A minibinder against a Deinococcus sigma-70 region 2 protein

The binder covers a mostly helical surface of an RNA polymerase sigma-70 region 2 domain-containing protein from Deinococcus. Hydrophobic side chains and a histidine form the middle of this surface, with an arginine and several acidic residues around them.

Target sequence: MSIVSHVELGADAPLDVHAALLHDMVASKGSDMTACIQTFHRLLFALAARYPFPDPEEAVYLALSDIRHCCPGWTSSRLPAKVWVLAVAKRRFDQVARVNPSDERC

Starting minibinder, 92 residues: MRELPGESDEEYIQRMEDIFRRIFNLLRRLVRAQGDPEEVERIAEEIAEEMKKAKGAERLLRFYLEAFLEKVKGKASEEVKEILRELLELLA

Predicted complex (target, then binder):
């Protein structure tokens, strides 16, 4: 049971409203992705739009694949769910942006 | 690029969200209609038609449909699950 968020806001303020779907996603080993997708779809596209991707849909796909595969790491990160999701996506988008230039990185 | 001519980033983001939201809504309706073959077939055709609007984003759409199939596999009828697999084949 986590009640850490209550310290600043009390019982009348929302907890991390996205944490429940990440807990479910982690418990299901990624099979319960539908709510996560619907919740973060727009934000992922908005973040991808800040990069010069010719194919932002592919970048978003890669980010969601990473979120699914890495979701046990959210628990150990202790980050709010939205922050963690965007951090994973940003890491992937940074990586994709580096690979697109003809560069020695893999 | 899959952006329409003259489309801003905000308009593109909204269009993609609208397409995928409609597809998810249709997928939920598909499962609710199980047991009614005519309604299931009609909804499946609507999904297939909406998927044409996501041309160029087939891998992302495939990821979404796979996630949905996995979520409903324990409660969806075999007819609905087979339709979902057929829709996935359209994206292969």
């Amino acid at each position: 049971m986590s009640i850490v968020s209550h310290v600043e806001l009390g019982a009348d303020a929302p907890l991390d409203v996205h944490a429940a779907l990440l807990h479910d996603m982690v418990a299901s080993k990624g099979s319960d992705m539908t709510a996560c997708i619907q919740t973060f779809h727009r934000l992922l596209f908005a973040l991808a739009a800040r990069y010069p991707f010719p194919d932002p849909e592919e970048a978003v796909y890669l980010a969601l694949s990473d979120i699914r595969h890495c979701c046990p790491g959210w628990t150990s990160s202790r980050l709010p769910a939205k922050v963690w999701v965007l951090a994973v996506a940003k890491r992937r988008f940074d990586q994709v942006a580096r690979v697109n230039p003809s560069d020695e990185r893999c | 690029m899959r952006e329409l001519p003259g489309e801003s980033d905000e308009e593109y983001i909204q269009r993609m969200e609208d397409i995928f939201r409609r597809i998810f809504n249709l997928l939920r309706r598909l499962v609710r209609a199980q047991g009614d073959p005519e309604e299931v077939e009609r909804i499946a055709e609507e999904i297939a038609e909406e998927m044409k609007k996501a041309k160029g984003a087939e891998r992302l759409l495939r990821f979404y449909l796979e996630a949905f199939l996995e979520k409903v596999k324990g409660k969806a009828s075999e007819e609905v699950k087979e339709i979902l697999r057929e829709l996935l084949e359209l994206l292969a």

All the structures and binding effects described here are computed predictions, not measurements.

The binder uses mainly its first and third helices. The first lies along target Q38, H41, R42 and F45, while the third sets L60, F63 and Y64 against a patch that includes target I37, V60, Y61 and L64. Each step modifies the template, meaning the best design so far, and is compared with it. Substitutions carry forward only when a variant becomes the template.

Step 1 is Y to H at position 64, where the tyrosine rests against target I37, H41 and L64 and hydrogen bonds to H41. The calculation strongly disfavors it. No reliable binding arrangement emerges, perhaps because the smaller, more polar ring covers the hydrophobic residues poorly.

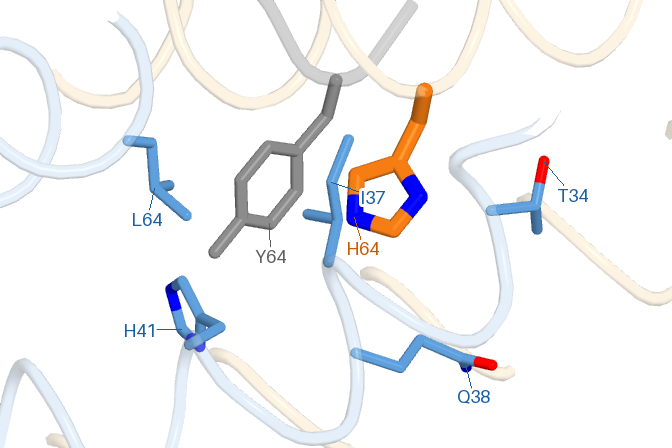
Y to H at position 64, with the old side chain gray, the new one orange, and target T34, I37, Q38, H41 and L64 blue. Dashes in these pictures mark polar contacts in a single prediction; the description keeps to bonds found in a majority of the models.

Step 2 combines E to R at position 10, R to H at 28, R to L at 59 and A to R at 67. Binder E10 and R59 form salt bridges with target R42 and E58, R28 hydrogen bonds to target Q38, and A67 touches target M33. The set is predicted to be severely damaging. The binder cannot be placed with confidence; lost charge pairing may contribute, but no substitution can be singled out.

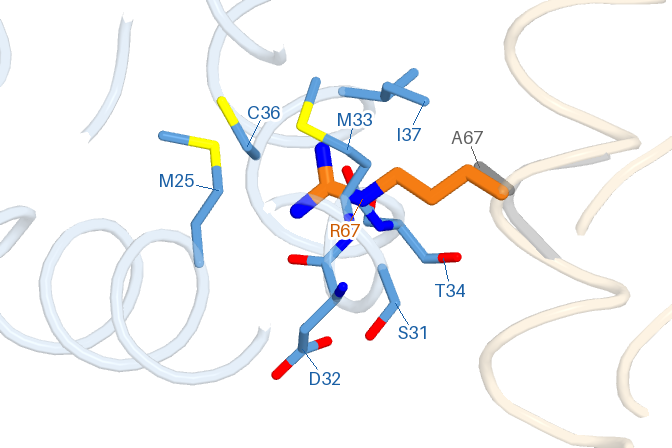
A to R at position 67, overlaid on the earlier pose near target S31, D32, M33 and T34.

Step 3 is L to I at position 60, which sits against target F45, V60 and Y61. This is predicted to destabilize the complex greatly. There are no dependable new contacts to read, though branching nearer the backbone may fit badly in these surroundings.

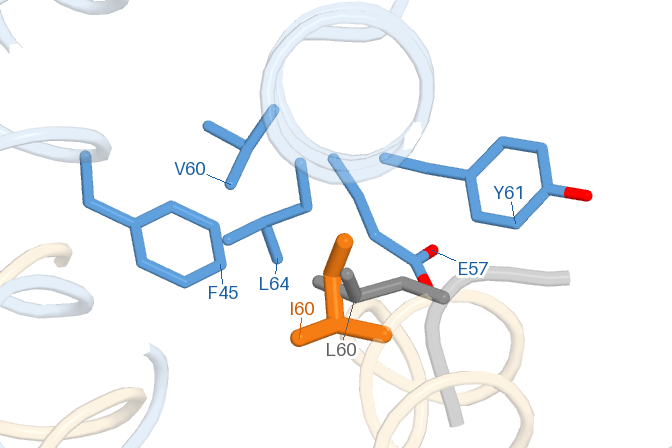
L to I at position 60, with target F45, V60 and Y61.

Step 4 is E to D at position 17, in the first helix, where glutamate touches target H41 and forms a salt bridge with R42. The calculation favors it, and it becomes the template. Aspartate keeps those contacts and adds a hydrogen bond to H41, suggesting that the shorter chain holds its carboxylate where both partners can use it. Elsewhere, binder D9 reaches target A49, while binder R2 loses its salt bridges to target D55 and E57.

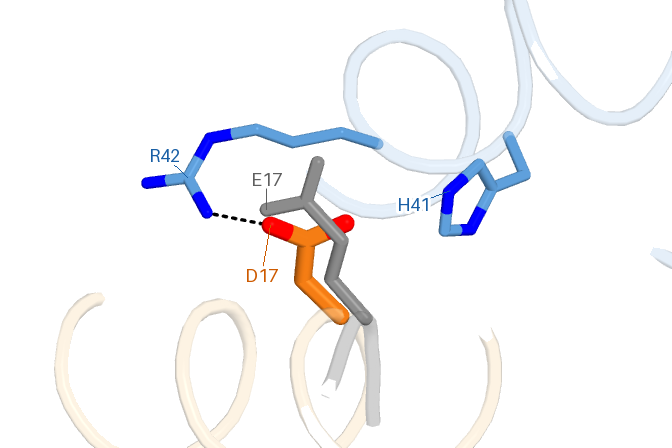
E to D at position 17, with target H41 and R42.

Step 5 is D to Q at position 17, replacing that partner of target H41 and R42. The change is predicted to be highly damaging. Glutamine bonds to the R42 backbone and touches target F45, but gives up the H41 hydrogen bond and the salt bridge, and binder E10 also loses its bridge to R42. A negative charge seems to matter here.

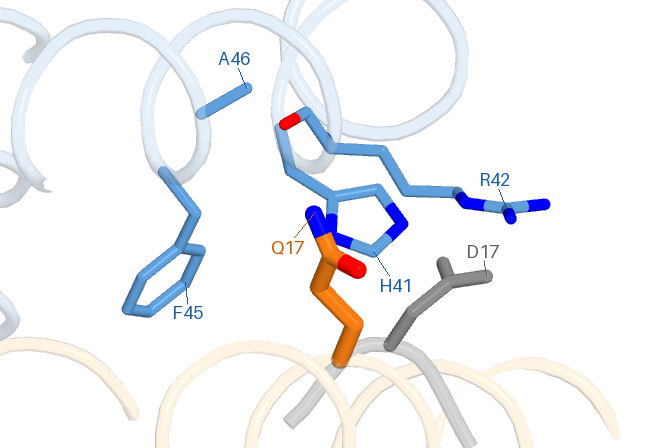
D to Q at position 17, with target H41, R42 and F45.

Step 6 makes M to V at position 16, F to M at 20, Y to P at 64 and A to S at 67. On the target, M16 meets F45 and E57, F20 grazes H41 and F45, Y64 covers I37 and L64, and A67 contacts M33 and T34. The calculation strongly disfavors the combination and finds no convincing pose. Proline within the third helix is a plausible cause, although it is not tested alone.

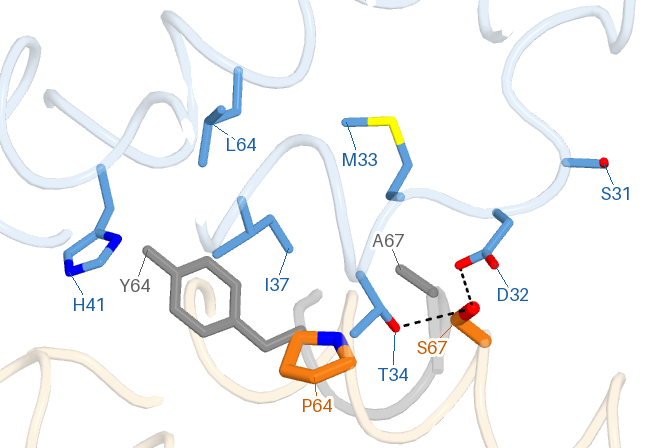
A to S at position 67 and Y to P at 64, with target M33, T34, I37 and L64.

Step 7 is R to P at position 59, whose arginine pairs with target E58 and leans on Y61. A large destabilization of the complex is predicted, with the binder's placement left uncertain. Proline removes both the charge and the backbone amide hydrogen, and may distort the start of the third helix.

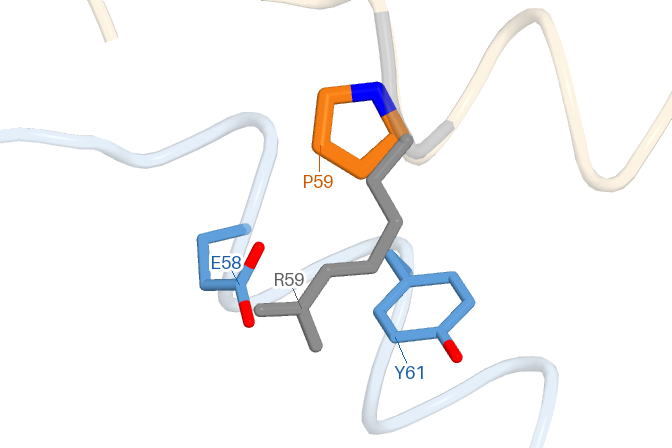
R to P at position 59, overlaid on the earlier pose beside target E58 and Y61.

Step 8 is L to F at position 60, now nestled among target F45, E57, V60 and Y61. It is strongly disfavored by the calculation. The ring retains F45 and E57 but loses V60 and Y61, and binder Y64 parts from target L64. Phenylalanine is probably too bulky to seat fully.

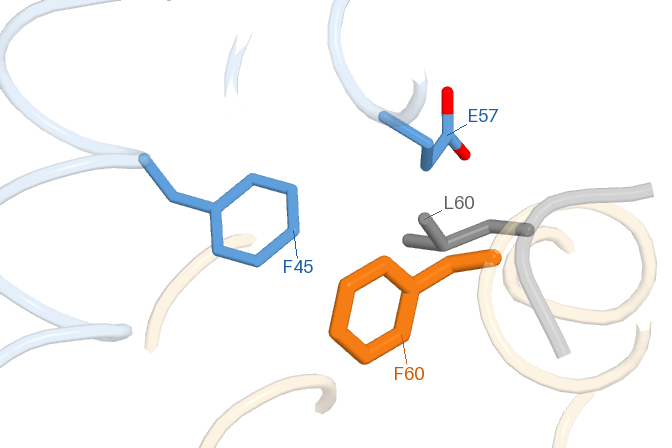
L to F at position 60, with the old binder overlaid on the new pose beside target F45 and E57.

Step 9 is F to N at position 68, a third-helix residue that only brushes target T34. This is predicted to be very damaging, and no trustworthy pose results. So marginal a contact does not explain the outcome; the phenylalanine may instead support the binder's own fold.

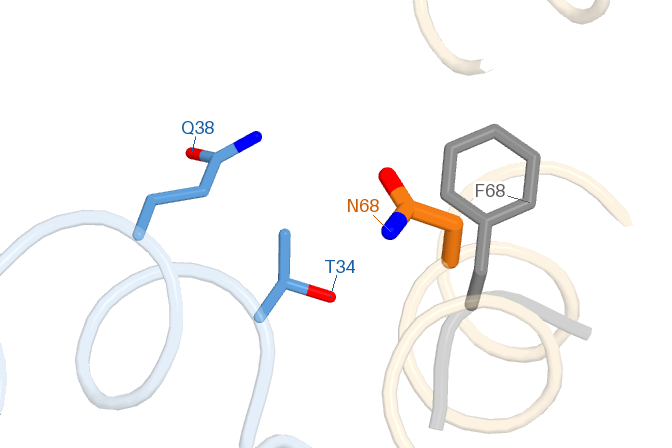
F to N at position 68, with target T34 and Q38.

Step 10 combines R to Y at position 2, D to L at 17, A to R at 57 and A to Y at 67. Binder R2 skims target A49, D17 engages H41 and R42, A57 touches E57, and A67 lies against M33 and T34. Together they are predicted to destabilize the complex severely. The interface is unresolved, but losing the carboxylate and crowding two alanine sites could both contribute.

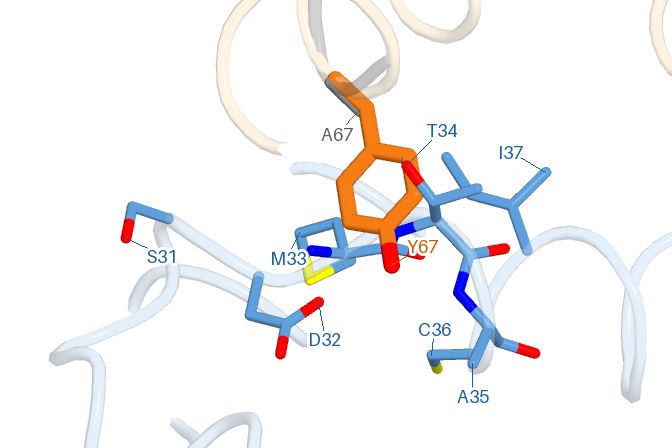
A to Y at position 67, overlaid on the earlier pose near target S31, M33 and T34.

Step 11 is F to V at position 20, where the ring makes only glancing contact with target H41 and F45. The substitution is predicted to be advantageous and joins the template. Valine settles against H41, and binder R28 regains a hydrogen bond to target Q38, although Y64 loses target L64 and A67 its backbone bond to target T34. A smaller side chain may let the first helix sit more comfortably.

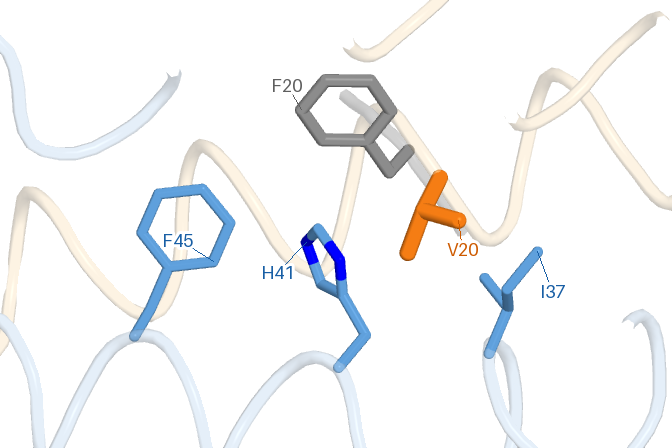
F to V at position 20, with target I37, H41 and F45.

Step 12 makes Q to E at position 14, L to N at 60, F to Y at 63 and F to L at 68. Binder Q14 hydrogen bonds to target R42, L60 fills its hydrophobic site, F63 spans target M33, I37, Y61, L64, S65 and R68, and F68 touches target T34. The calculation strongly disfavors this variant and cannot place it reliably. Burying polar groups at 60 and 63 is one possible cost.

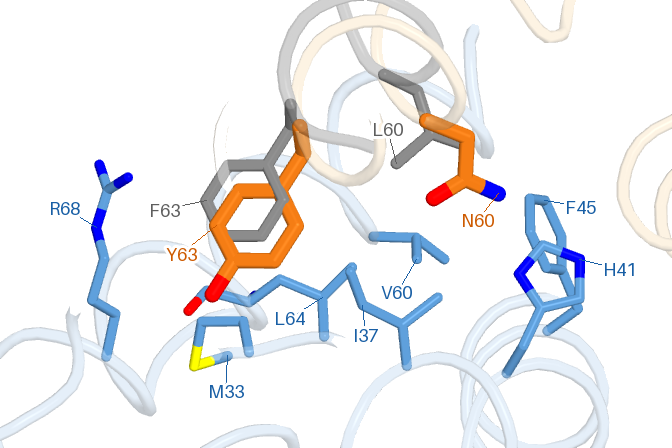
F to Y at position 63 and L to N at 60, overlaid on the earlier pose near target I37, F45, V60 and L64.

Step 13 alters the third helix with L to K at position 60, Y to F at 64, A to Q at 67 and K to Y at 71. The leucine sits by target F45 and V60, the tyrosine bonds to H41, the alanine touches M33, and the lysine pairs with D24 and D32. The set is predicted to be severely damaging. No clear binding mode remains, possibly reflecting a buried charge at 60 along with lost polar contacts.

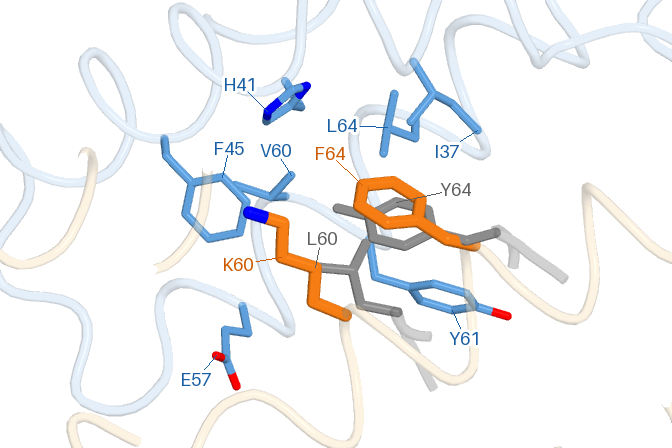
L to K at position 60 and Y to F at 64, with target H41, F45, V60 and Y61.

Step 14 brings M to N at position 16, R to K at 28, L to R at 60 and F to W at 63. Binder R28 bonds to target Q38, and the other three cover the hydrophobic stretch from target F45 to M33. The changes are predicted to destabilize the complex greatly, leaving its geometry in doubt. Added polarity and bulk over that stretch may be responsible.

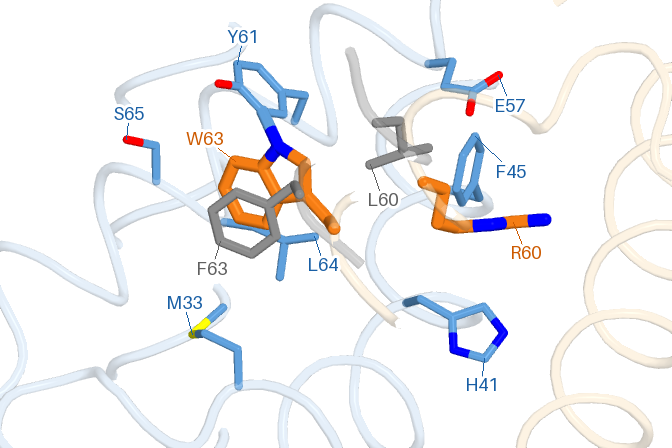
F to W at position 63 and L to R at 60, with target M33, F45, Y61 and L64.

Step 15 combines M to V at position 16, V to M at 20, L to I at 60 and A to S at 67. Binder M16 contacts target H41, F45 and E57, V20 touches H41, L60 lies among F45, E57, V60 and Y61, and A67 meets M33. The combination is predicted to stabilize the complex, and all four enter the template. Binder V16 keeps F45 and M20 keeps H41, while I60 adds target L64 and a backbone hydrogen bond to E57. Binder S67 bonds to the backbone of target S31, and the backbone at binder positions 57 and 58 also engages target E57.

The credit cannot be divided. Isoleucine alone is strongly disfavored in step 3, so its effect apparently depends on its neighbors. V16, M20 and S67 all appear in step 6, which points to proline at 64, the absence of I60, or both as the difficulty there.

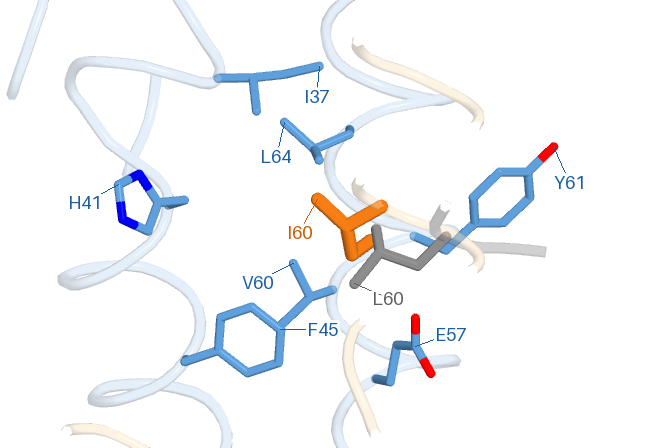
L to I at position 60, with target F45, E57, V60, Y61 and L64.

Step 16 is Q to E at position 14, where glutamine hydrogen bonds to target R42. It is predicted to be tolerated, with no real gain, so the template stands. Glutamate finds no lasting partner on the target, suggesting that the hydrogen bond is dispensable.

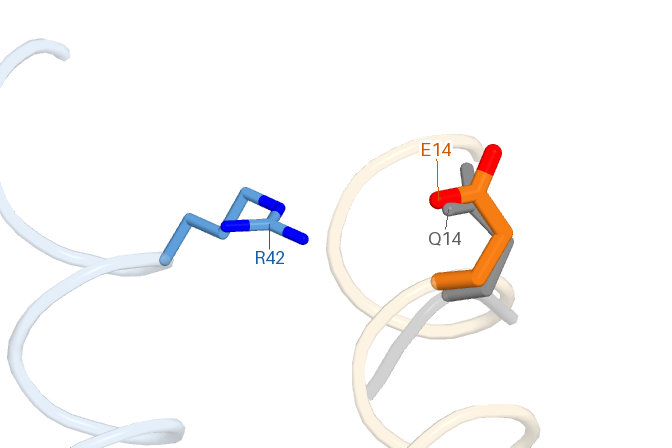
Q to E at position 14, with target R42.

Step 17 makes Q to D at position 14, I to L at 60, S to Y at 67 and K to E at 71. Binder Q14 bonds to target R42, I60 occupies the hydrophobic site, S67 contacts S31 and M33, and K71 engages D32 and T34. The calculation strongly disfavors the set and yields no credible pose. Tyrosine may crowd the target around S31, and glutamate may repel D32, but neither effect is isolated.

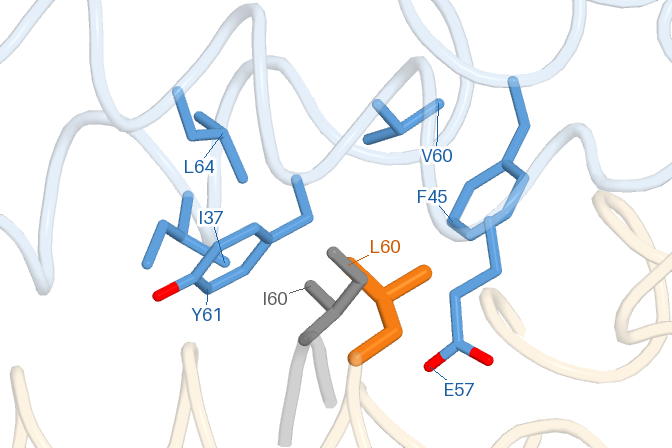
I to L at position 60, overlaid on the earlier pose near target F45, V60, Y61 and L64.

Step 18 is R to T at position 59, where arginine now forms salt bridges with target D55, E57 and E58. The calculation is essentially indifferent, and the template keeps arginine. Threonine loses the bridges but touches target E57 and Y61 and preserves the backbone hydrogen bond to E57. Taken with the proline in step 7, this suggests that the backbone matters more here than the charge.

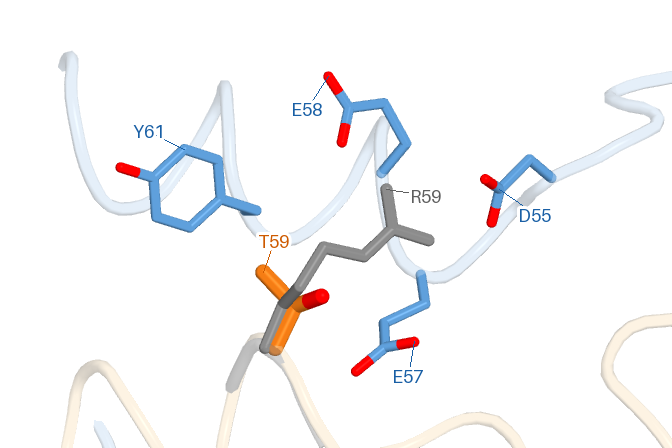
R to T at position 59, with target D55, E57, E58 and Y61.

The best design is the template from step 15, which the calculation strongly favors over the start and models with a confident interface. It differs from the start by V16, D17, M20, I60 and S67.

Final sequence: MRELPGESDEEYIQRVDDIMRRIFNLLRRLVRAQGDPEEVERIAEEIAEEMKKAKGAERILRFYLESFLEKVKGKASEEVKEILRELLELLA

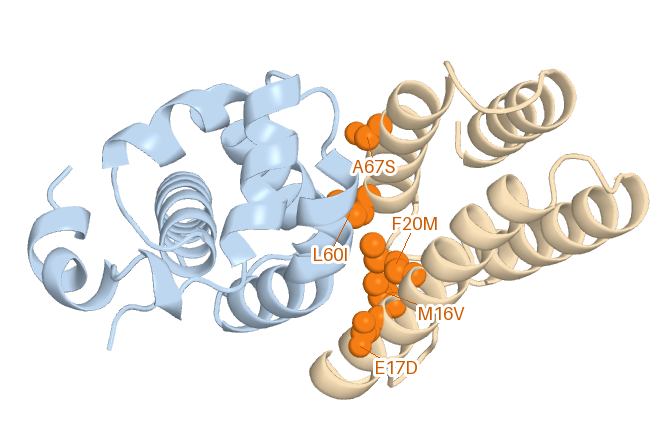
The whole final complex, with the target pale blue, the binder pale orange and side chains that differ from the start as orange spheres.

The predictions favor a hydrophobic center, with binder Y12, I13 and V16 around target F45, an aliphatic residue at 60 reaching target V60 and Y61, and aromatic F63 and Y64 over target I37. Whether leucine or isoleucine suits position 60 appears to depend on its surroundings. Beside this center they favor a short acidic side chain at 17 for target H41 and R42, and a nonaromatic hydrophobic one at 20. The favored designs also keep a small residue at 67 and lysine at 71 near target D32, though neither position is tested alone.

Positions 14 and 59 can give up their side-chain hydrogen bond or salt bridges at little predicted cost. The calculations argue against proline in the third helix, an aromatic residue at 60 and probably a polar one, histidine at 64, loss of the charge at 17, and asparagine in place of F68, however little of the target that phenylalanine touches.